# Mutating a minibinder against an archaeal PUA-like domain protein

Target sequence: MLASLNLEKKTQILDYCKERFDISKKIFDDYNWYLGSKNRIFIGPDKIERINPESIGICVFRLNKTPKPTTNFLQLFGNQIYKNVIELNKKQTTDYCNGLNLEPETDVKPGFVIVKYKKITLGCGHWNGNLLKNQIPKSRFCKINYL

Starting binder sequence: MSEREREAERRISGAFRKLKSDDPIIDNMLQQAKFAFEMFMASGSFPSSDLRQMREQLENALEYLEEEGDEESRELIEIVKEMLSLLDEIEKEQ

Predicted structure:
Amino acid sequence: MLASLNLEKKTQILDYCKERFDISKKIFDDYNWYLGSKNRIFIGPDKIERINPESIGICVFRLNKTPKPTTNFLQLFGNQIYKNVIELNKKQTTDYCNGLNLEPETDVKPGFVIVKYKKITLGCGHWNGNLLKNQIPKSRFCKINYL
Amino acid sequence: MSEREREAERRISGAFRKLKSDDPIIDNMLQQAKFAFEMFMASGSFPSSDLRQMREQLENALEYLEEEGDEESRELIEIVKEMLSLLDEIEKEQ
Repeated sequence: MLASLNLEKKTQILDYCKERFDISKKIFDDYNWYLGSKNRIFIGPDKIERINPESIGICVFRLNKTPKPTTNFLQLFGNQIYKNVIELNKKQTTDYCNGLNLEPETDVKPGFVIVKYKKITLGCGHWNGNLLKNQIPKSRFCKINYL
Repeated sequence: MSEREREAERRISGAFRKLKSDDPIIDNMLQQAKFAFEMFMASGSFPSSDLRQMREQLENALEYLEEEGDEESRELIEIVKEMLSLLDEIEKEQ
């Protein structure tokens, strides 16, 4: 059973979203936030009337000391992210979509990033300053967590 | 939910099972559209932005296929166009 996420943890996540990705906090006004097992953070719709009984929400963060976005979060909101984006050329895009890591030249600060080709959001990654680690799921199919 | 909406959702699910491409960029866009659709199906009441993102990814795929595609792309183009029409049906019912 998911518990409602307390204000302190919600604020920490919303501050991360604003600071890392420049996402307005009001984008999340239509969601309720929940805390699950293993420090997983879920969002669900504001009004839950008759949802599939096997699914209540979508895991969007893991929160130990610092927020760590999931691939679900980045796929859901990636088209709205323009800060800390790594843009690829066509060859890099082909390699990245095939599951390879890359070493792009970029001034982006280390951390989680959105990866784009032109206007197309390709997915997410983790940039350590030298290596862009591919975080695109092999299947590209994220199952909804049951709680 | 109307019977037309349920039928449209079933046809979209079936269309995703038929979509395959050797072009990894096309595959990426189609898988992202599939992800957005499955999130919508699981929630039933997420904000319309999830359907907007599915539509955007399908439109990006269609544009790419029409500009970069070959003879094999014709079938994919028709499937993507049908899925966009089915999205129109779902959005009318909301």

The target is an archaeal rRNA small subunit methyltransferase F RNA-binding PUA-like domain-containing protein, or possibly one domain of it. All structures and binding effects here are computed predictions, not experimental measurements.

The 94-residue binder lays its second helix across a largely hydrophobic site that includes target L76, C97, I120, L122 and F141. The following loop reaches target Y31 and I58, while the third helix forms salt bridges with target K90 and K119. Each round makes one mutation in the working design, the best binder so far.

## Round 1: N28F

Q: What effect does N28F have on affinity for the target?

A: Predicted affinity increases, and N28F joins the working design. In helix 2, asparagine lies against target C97 and L122 and hydrogen-bonds to the L122 backbone. Phenylalanine gives up that bond, keeps both neighbours and reaches target I136, suggesting that this patch prefers a nonpolar ring. The binder also shifts, bringing its S45 to target S55 and I56.

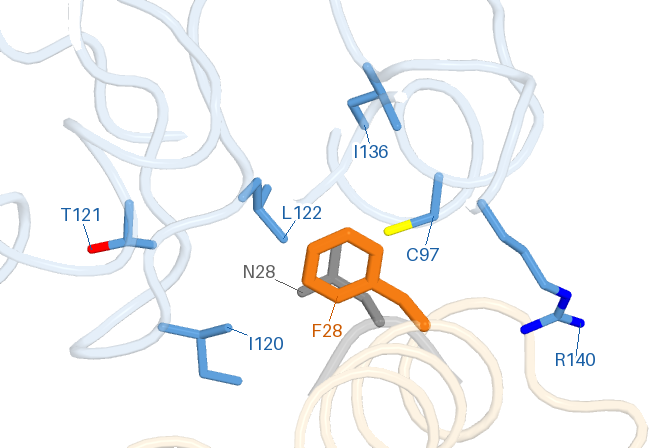
N28F, with the old side chain gray, the new one orange and target residues, including C97, L122 and I136, blue. Each close-up shows one of several predicted models, with close polar atoms joined by dashes; the text goes by what most predictions agree on, which may be fewer bonds.

## Round 2: K20V

Q: Would K20V be likely to compromise the binder's hold?

A: Yes, the predicted hold weakens, so K20 stays. Neither side chain at this loop position makes a lasting target contact, and the contacts leave the loss unexplained.

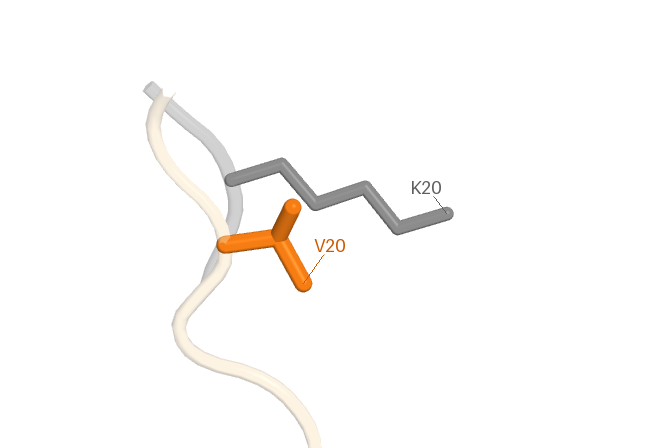
K20V, with no target residue near enough to draw.

## Round 3: N60W

Q: Does N60W undermine what the working design does well?

A: Yes, predicted binding falls sharply, and N60 remains. This helix 3 asparagine rests against target I120, and tryptophan touches target K119 as well. However, the binder moves, losing the salt bridge from its E63 to target K119 and the contacts its S45 gained in round 1. The bulky ring may displace more than it adds.

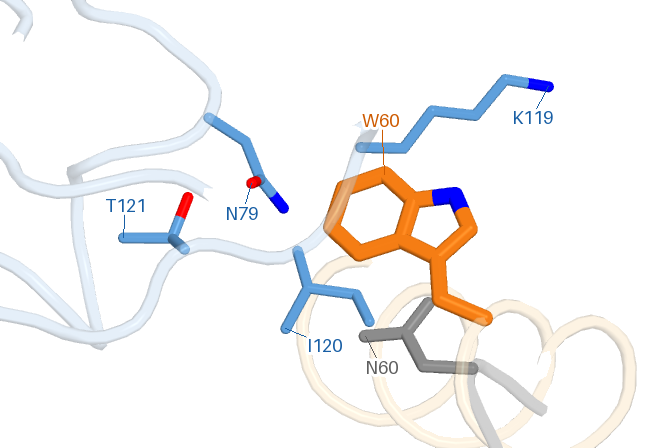
N60W beside target N79, K119, I120 and T121.

## Round 4: S48Y

Q: Is binding preserved, improved or reduced after S48Y?

A: It is predicted to be reduced, so S48 stays. Near the start of helix 3, serine hydrogen-bonds to target E49 through both backbone and side chain. Tyrosine finds no stable partner, and binder S45 leaves target S55 and I56 as the pose changes. Its hydroxyl probably sits too far out to replace serine's.

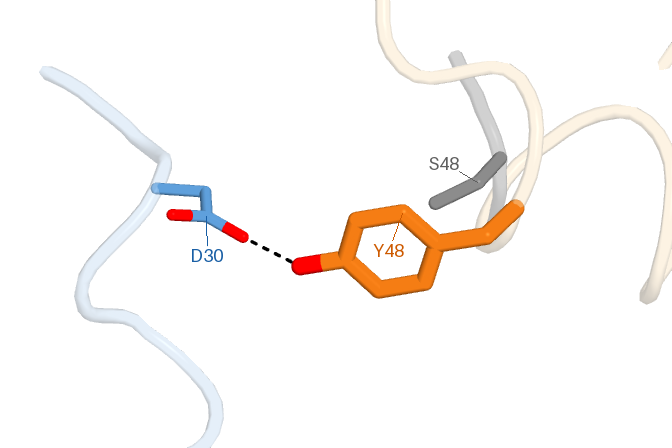
S48Y near target D30, with the old binder overlaid on the new pose.

## Round 5: D50K

Q: In brief, what does D50K mean for binding?

A: Predicted binding is greatly reduced, and the mutation is dropped. Aspartate, in helix 3, has no consistent target contact, whereas lysine meets target Y31. The binder resettles and gains some contacts, but its F46 loses target G44 and its S45 loses target S55 and I56. Disturbing that loop may outweigh the gains.

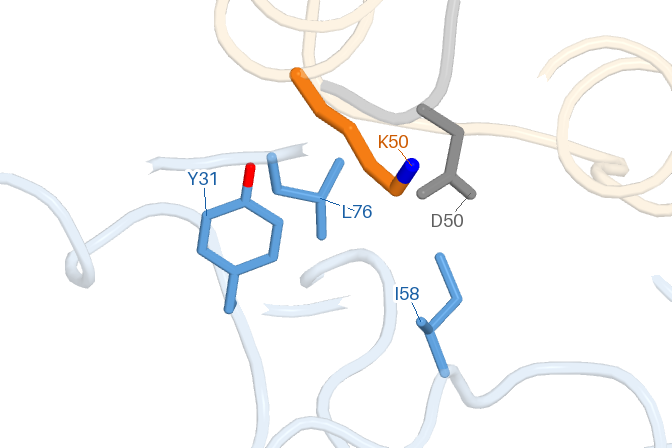
D50K with target Y31, I58 and L76, the old binder overlaid on the new pose.

## Round 6: I25E

Q: How does I25E affect affinity?

A: Computed affinity drops steeply, so I25 is kept. This helix 2 isoleucine sits against target T93; with glutamate, the binder cannot be reliably placed on the target. A plausible cause is the cost of stripping water from a charge where a hydrophobic side chain used to fit.

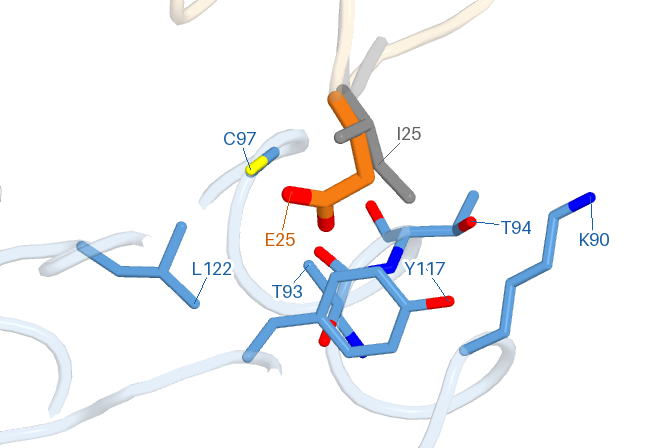
I25E overlaid on the earlier design's pose, among target residues including K90, T93 and T94.

## Round 7: P47E

Q: Is P47E likely to loosen the binder's grip?

A: Yes, the modelled grip is far weaker, and P47 stays. Proline opens helix 3 and nestles against target E49 and R50. Glutamate holds neither, and the binder shifts. Losing proline's rigid ring may unsettle this turn, and repulsion from target E49 could add to the cost.

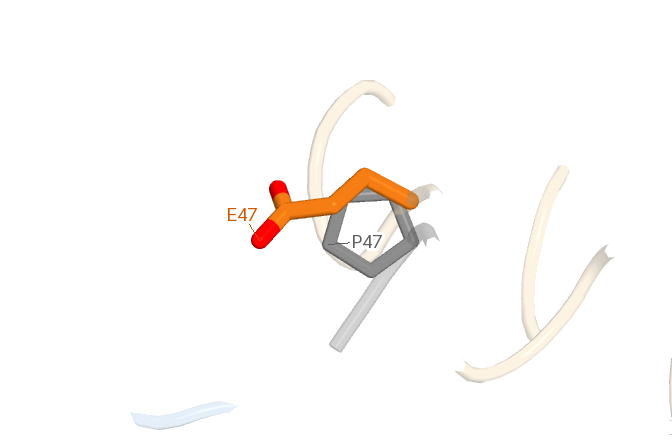
P47E, with the old binder overlaid on the new pose and no target residue in drawing range.

## Round 8: G44A

Q: Does G44A undercut the working design's strengths?

A: Yes, predicted binding weakens, so binder G44 remains. The backbone of this loop glycine hydrogen-bonds to target R50. Alanine loses that bond, and neighbouring binder S45 parts from target S55 and I56. The loop may need a backbone shape that glycine adopts more easily.

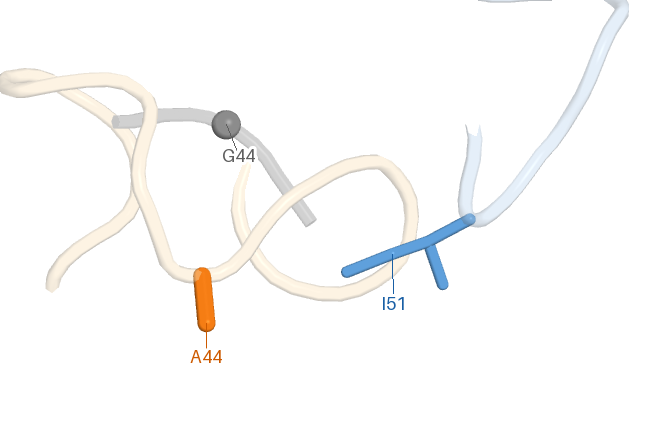
G44A near target I51, with the old binder overlaid on the new pose.

## Round 9: P47A

Q: Does P47A preserve, improve or reduce binding?

A: It reduces predicted binding, and proline is again retained. Alanine still touches target R50 and makes a backbone hydrogen bond to target E49, while binder F46 gains target G57. These contacts do not account for the decline, which may instead reflect the loss of proline's rigidity.

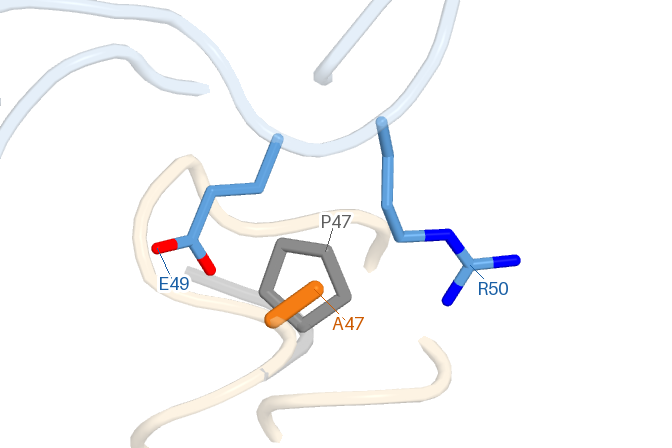
P47A beside target E49 and R50.

## Round 10: S49F

Q: What is the binding consequence of S49F?

A: Weaker binding is predicted, and the working design is unchanged. This helix 3 serine only grazes target L76, while phenylalanine presses against target L76 and F77. The binder moves, and its S45 loses target S55 and I56, so making room for the ring seems to cost the loop its seat.

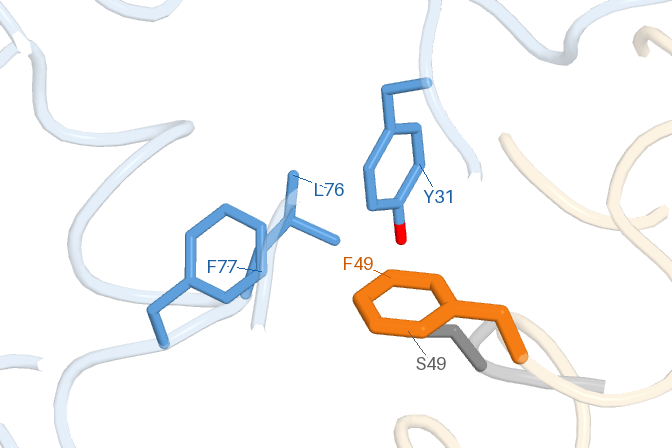
S49F with target Y31, L76 and F77, the old binder overlaid on the new pose.

## Round 11: S49A

Q: What does S49A do to affinity?

A: Predicted affinity rises, and S49A is carried forward with N28F. Where serine skims target L76, alanine lightly brushes both I58 and L76. The pose adjusts: binder F28 reaches target F141, binder Q31 meets target K143, and binder Q32 hydrogen-bonds to the target R140 backbone. A small nonpolar group may suit these hydrophobic neighbours while letting helix 2 settle.

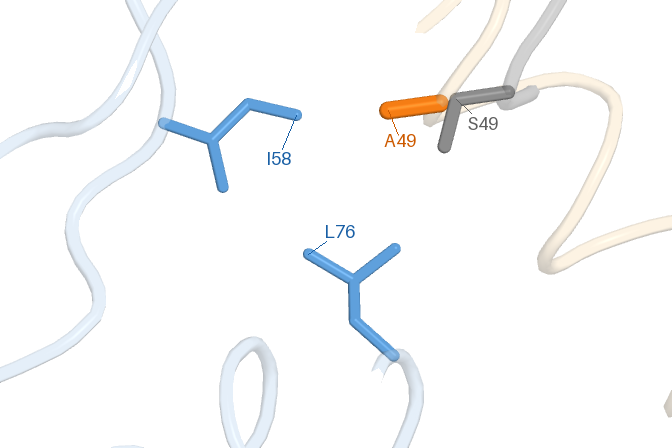
S49A beside target I58 and L76.

## Round 12: A49W

Q: Would A49W be expected to compromise the hold?

A: Yes, a looser hold is predicted, so A49 stays. Tryptophan leans on target L76 more fully than alanine does, but the binder shifts. Its I25, F28 and Q31 lose target K90, F141 and K143, respectively. As with phenylalanine, bulk here appears to cost contacts elsewhere.

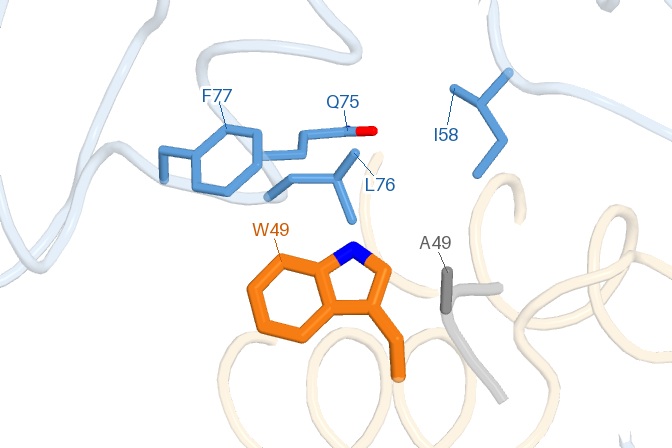
A49W among target I58, Q75, L76 and F77.

## Round 13: S43K

Q: Does S43K undermine what the working design achieves?

A: Yes, predicted binding suffers badly, and S43 is kept. This loop serine fits against target R50 and E54, with a hydrogen bond between its backbone and that of E54. Lysine keeps only a glancing contact with R50, and binder G44 loses its bond to that arginine. Despite a charge complementary to E54, lysine may be too long for this close fit.

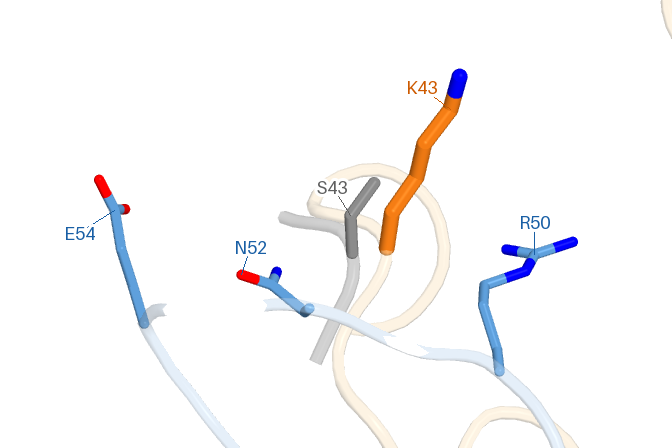
S43K near target R50, N52 and E54.

## Round 14: P47Y

Q: After P47Y, is binding preserved, improved or reduced?

A: It is predicted to be much reduced, so P47 remains. Tyrosine keeps proline's contact with target R50 but not E49. Binder S43 loses its backbone bond to target E54, although binder E67 gains a salt bridge to target K118. Acidic, small and aromatic replacements all fare worse, suggesting that proline's shape matters.

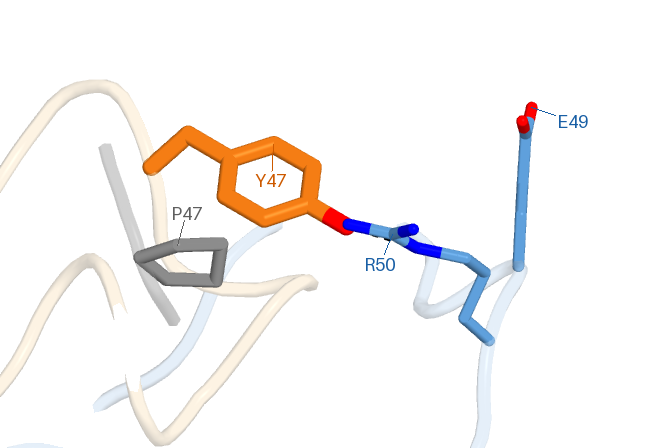
P47Y beside target E49 and R50.

## Round 15: E56N

Q: In short, how does the E56N variant bind?

A: Enhanced binding is predicted, and E56N enters the working design. In helix 3, glutamate hydrogen-bonds to target N79, whereas asparagine has no persistent partner. Elsewhere, binder D27 gains a salt bridge with target K143, while binder G44 and Q57 lose hydrogen bonds to target R50 and Q75. The benefit may be indirect; these mixed changes do not settle its cause.

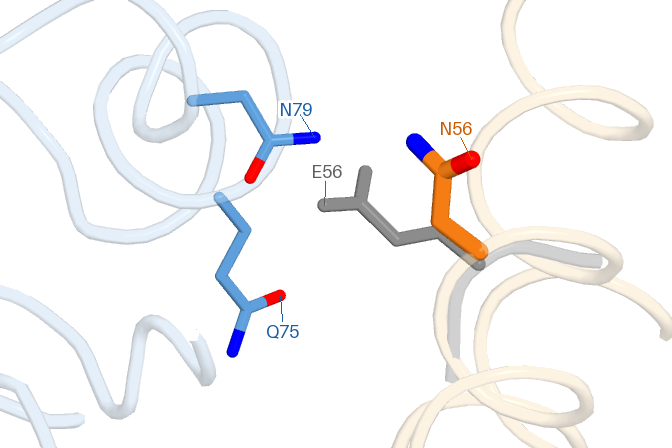
E56N near target Q75 and N79.

## Round 16: S21T

Q: What effect does S21T have on affinity?

A: Predicted affinity is about the same, and S21 stays. Neither serine nor the similar threonine steadily engages the target from this loop. Binder G44 regains its bond to target R50 and binder D27 settles against target K143, while binder R52 loses its packing against target L76.

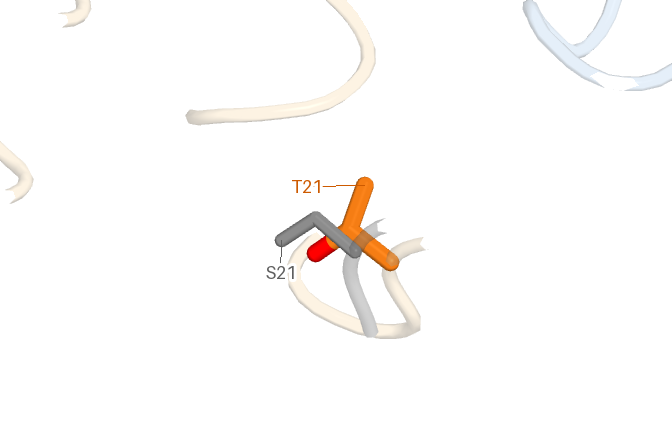
S21T, with no target residue close enough to show.

## The final design

The best design combines N28F, S49A and E56N, and is predicted to bind far better than the starting binder.

Final sequence: MSEREREAERRISGAFRKLKSDDPIIDFMLQQAKFAFEMFMASGSFPSADLRQMRNQLENALEYLEEEGDEESRELIEIVKEMLSLLDEIEKEQ

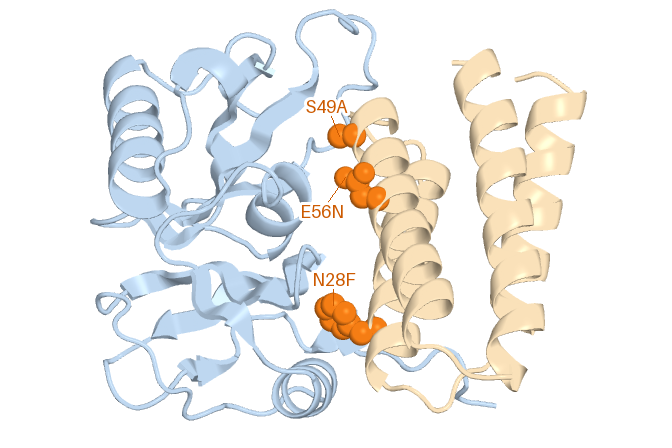
The final complex, with the target pale blue, the binder pale orange and the side chains changed by N28F, S49A and E56N as orange spheres.

## What this target wants from a binder

Along binder helix 2, the predictions favor hydrophobic side chains: I25 against target T93, M29 against target I120, and an aromatic ring at 28 among target C97, L122, I136 and F141. Beside them, the binder's polar D27, Q31 and Q32 engage the target stretch from R140 to K143. Binder F46 lies against target Y31 and I58, and the binder's acidic E63 and E68 pair with target lysines. Of these positions, only 25 and 28 are tested by mutation.

Around the binder's turn into helix 3, the predictions favor compact residues: serine at 43 and 48, glycine at 44, proline at 47 and alanine at 49, with S45 seated against target I56. Further along that helix, they prefer neutral asparagine to glutamate at 56.

They disfavor glutamate at binder position 25, valine at 20, lysine at 43 or 50, and large aromatic rings at 47, 48, 49 or 60. A larger side chain can add a local contact while dislodging others, so the predictions favor side chains that leave both helix 2 and the loop seated on the target.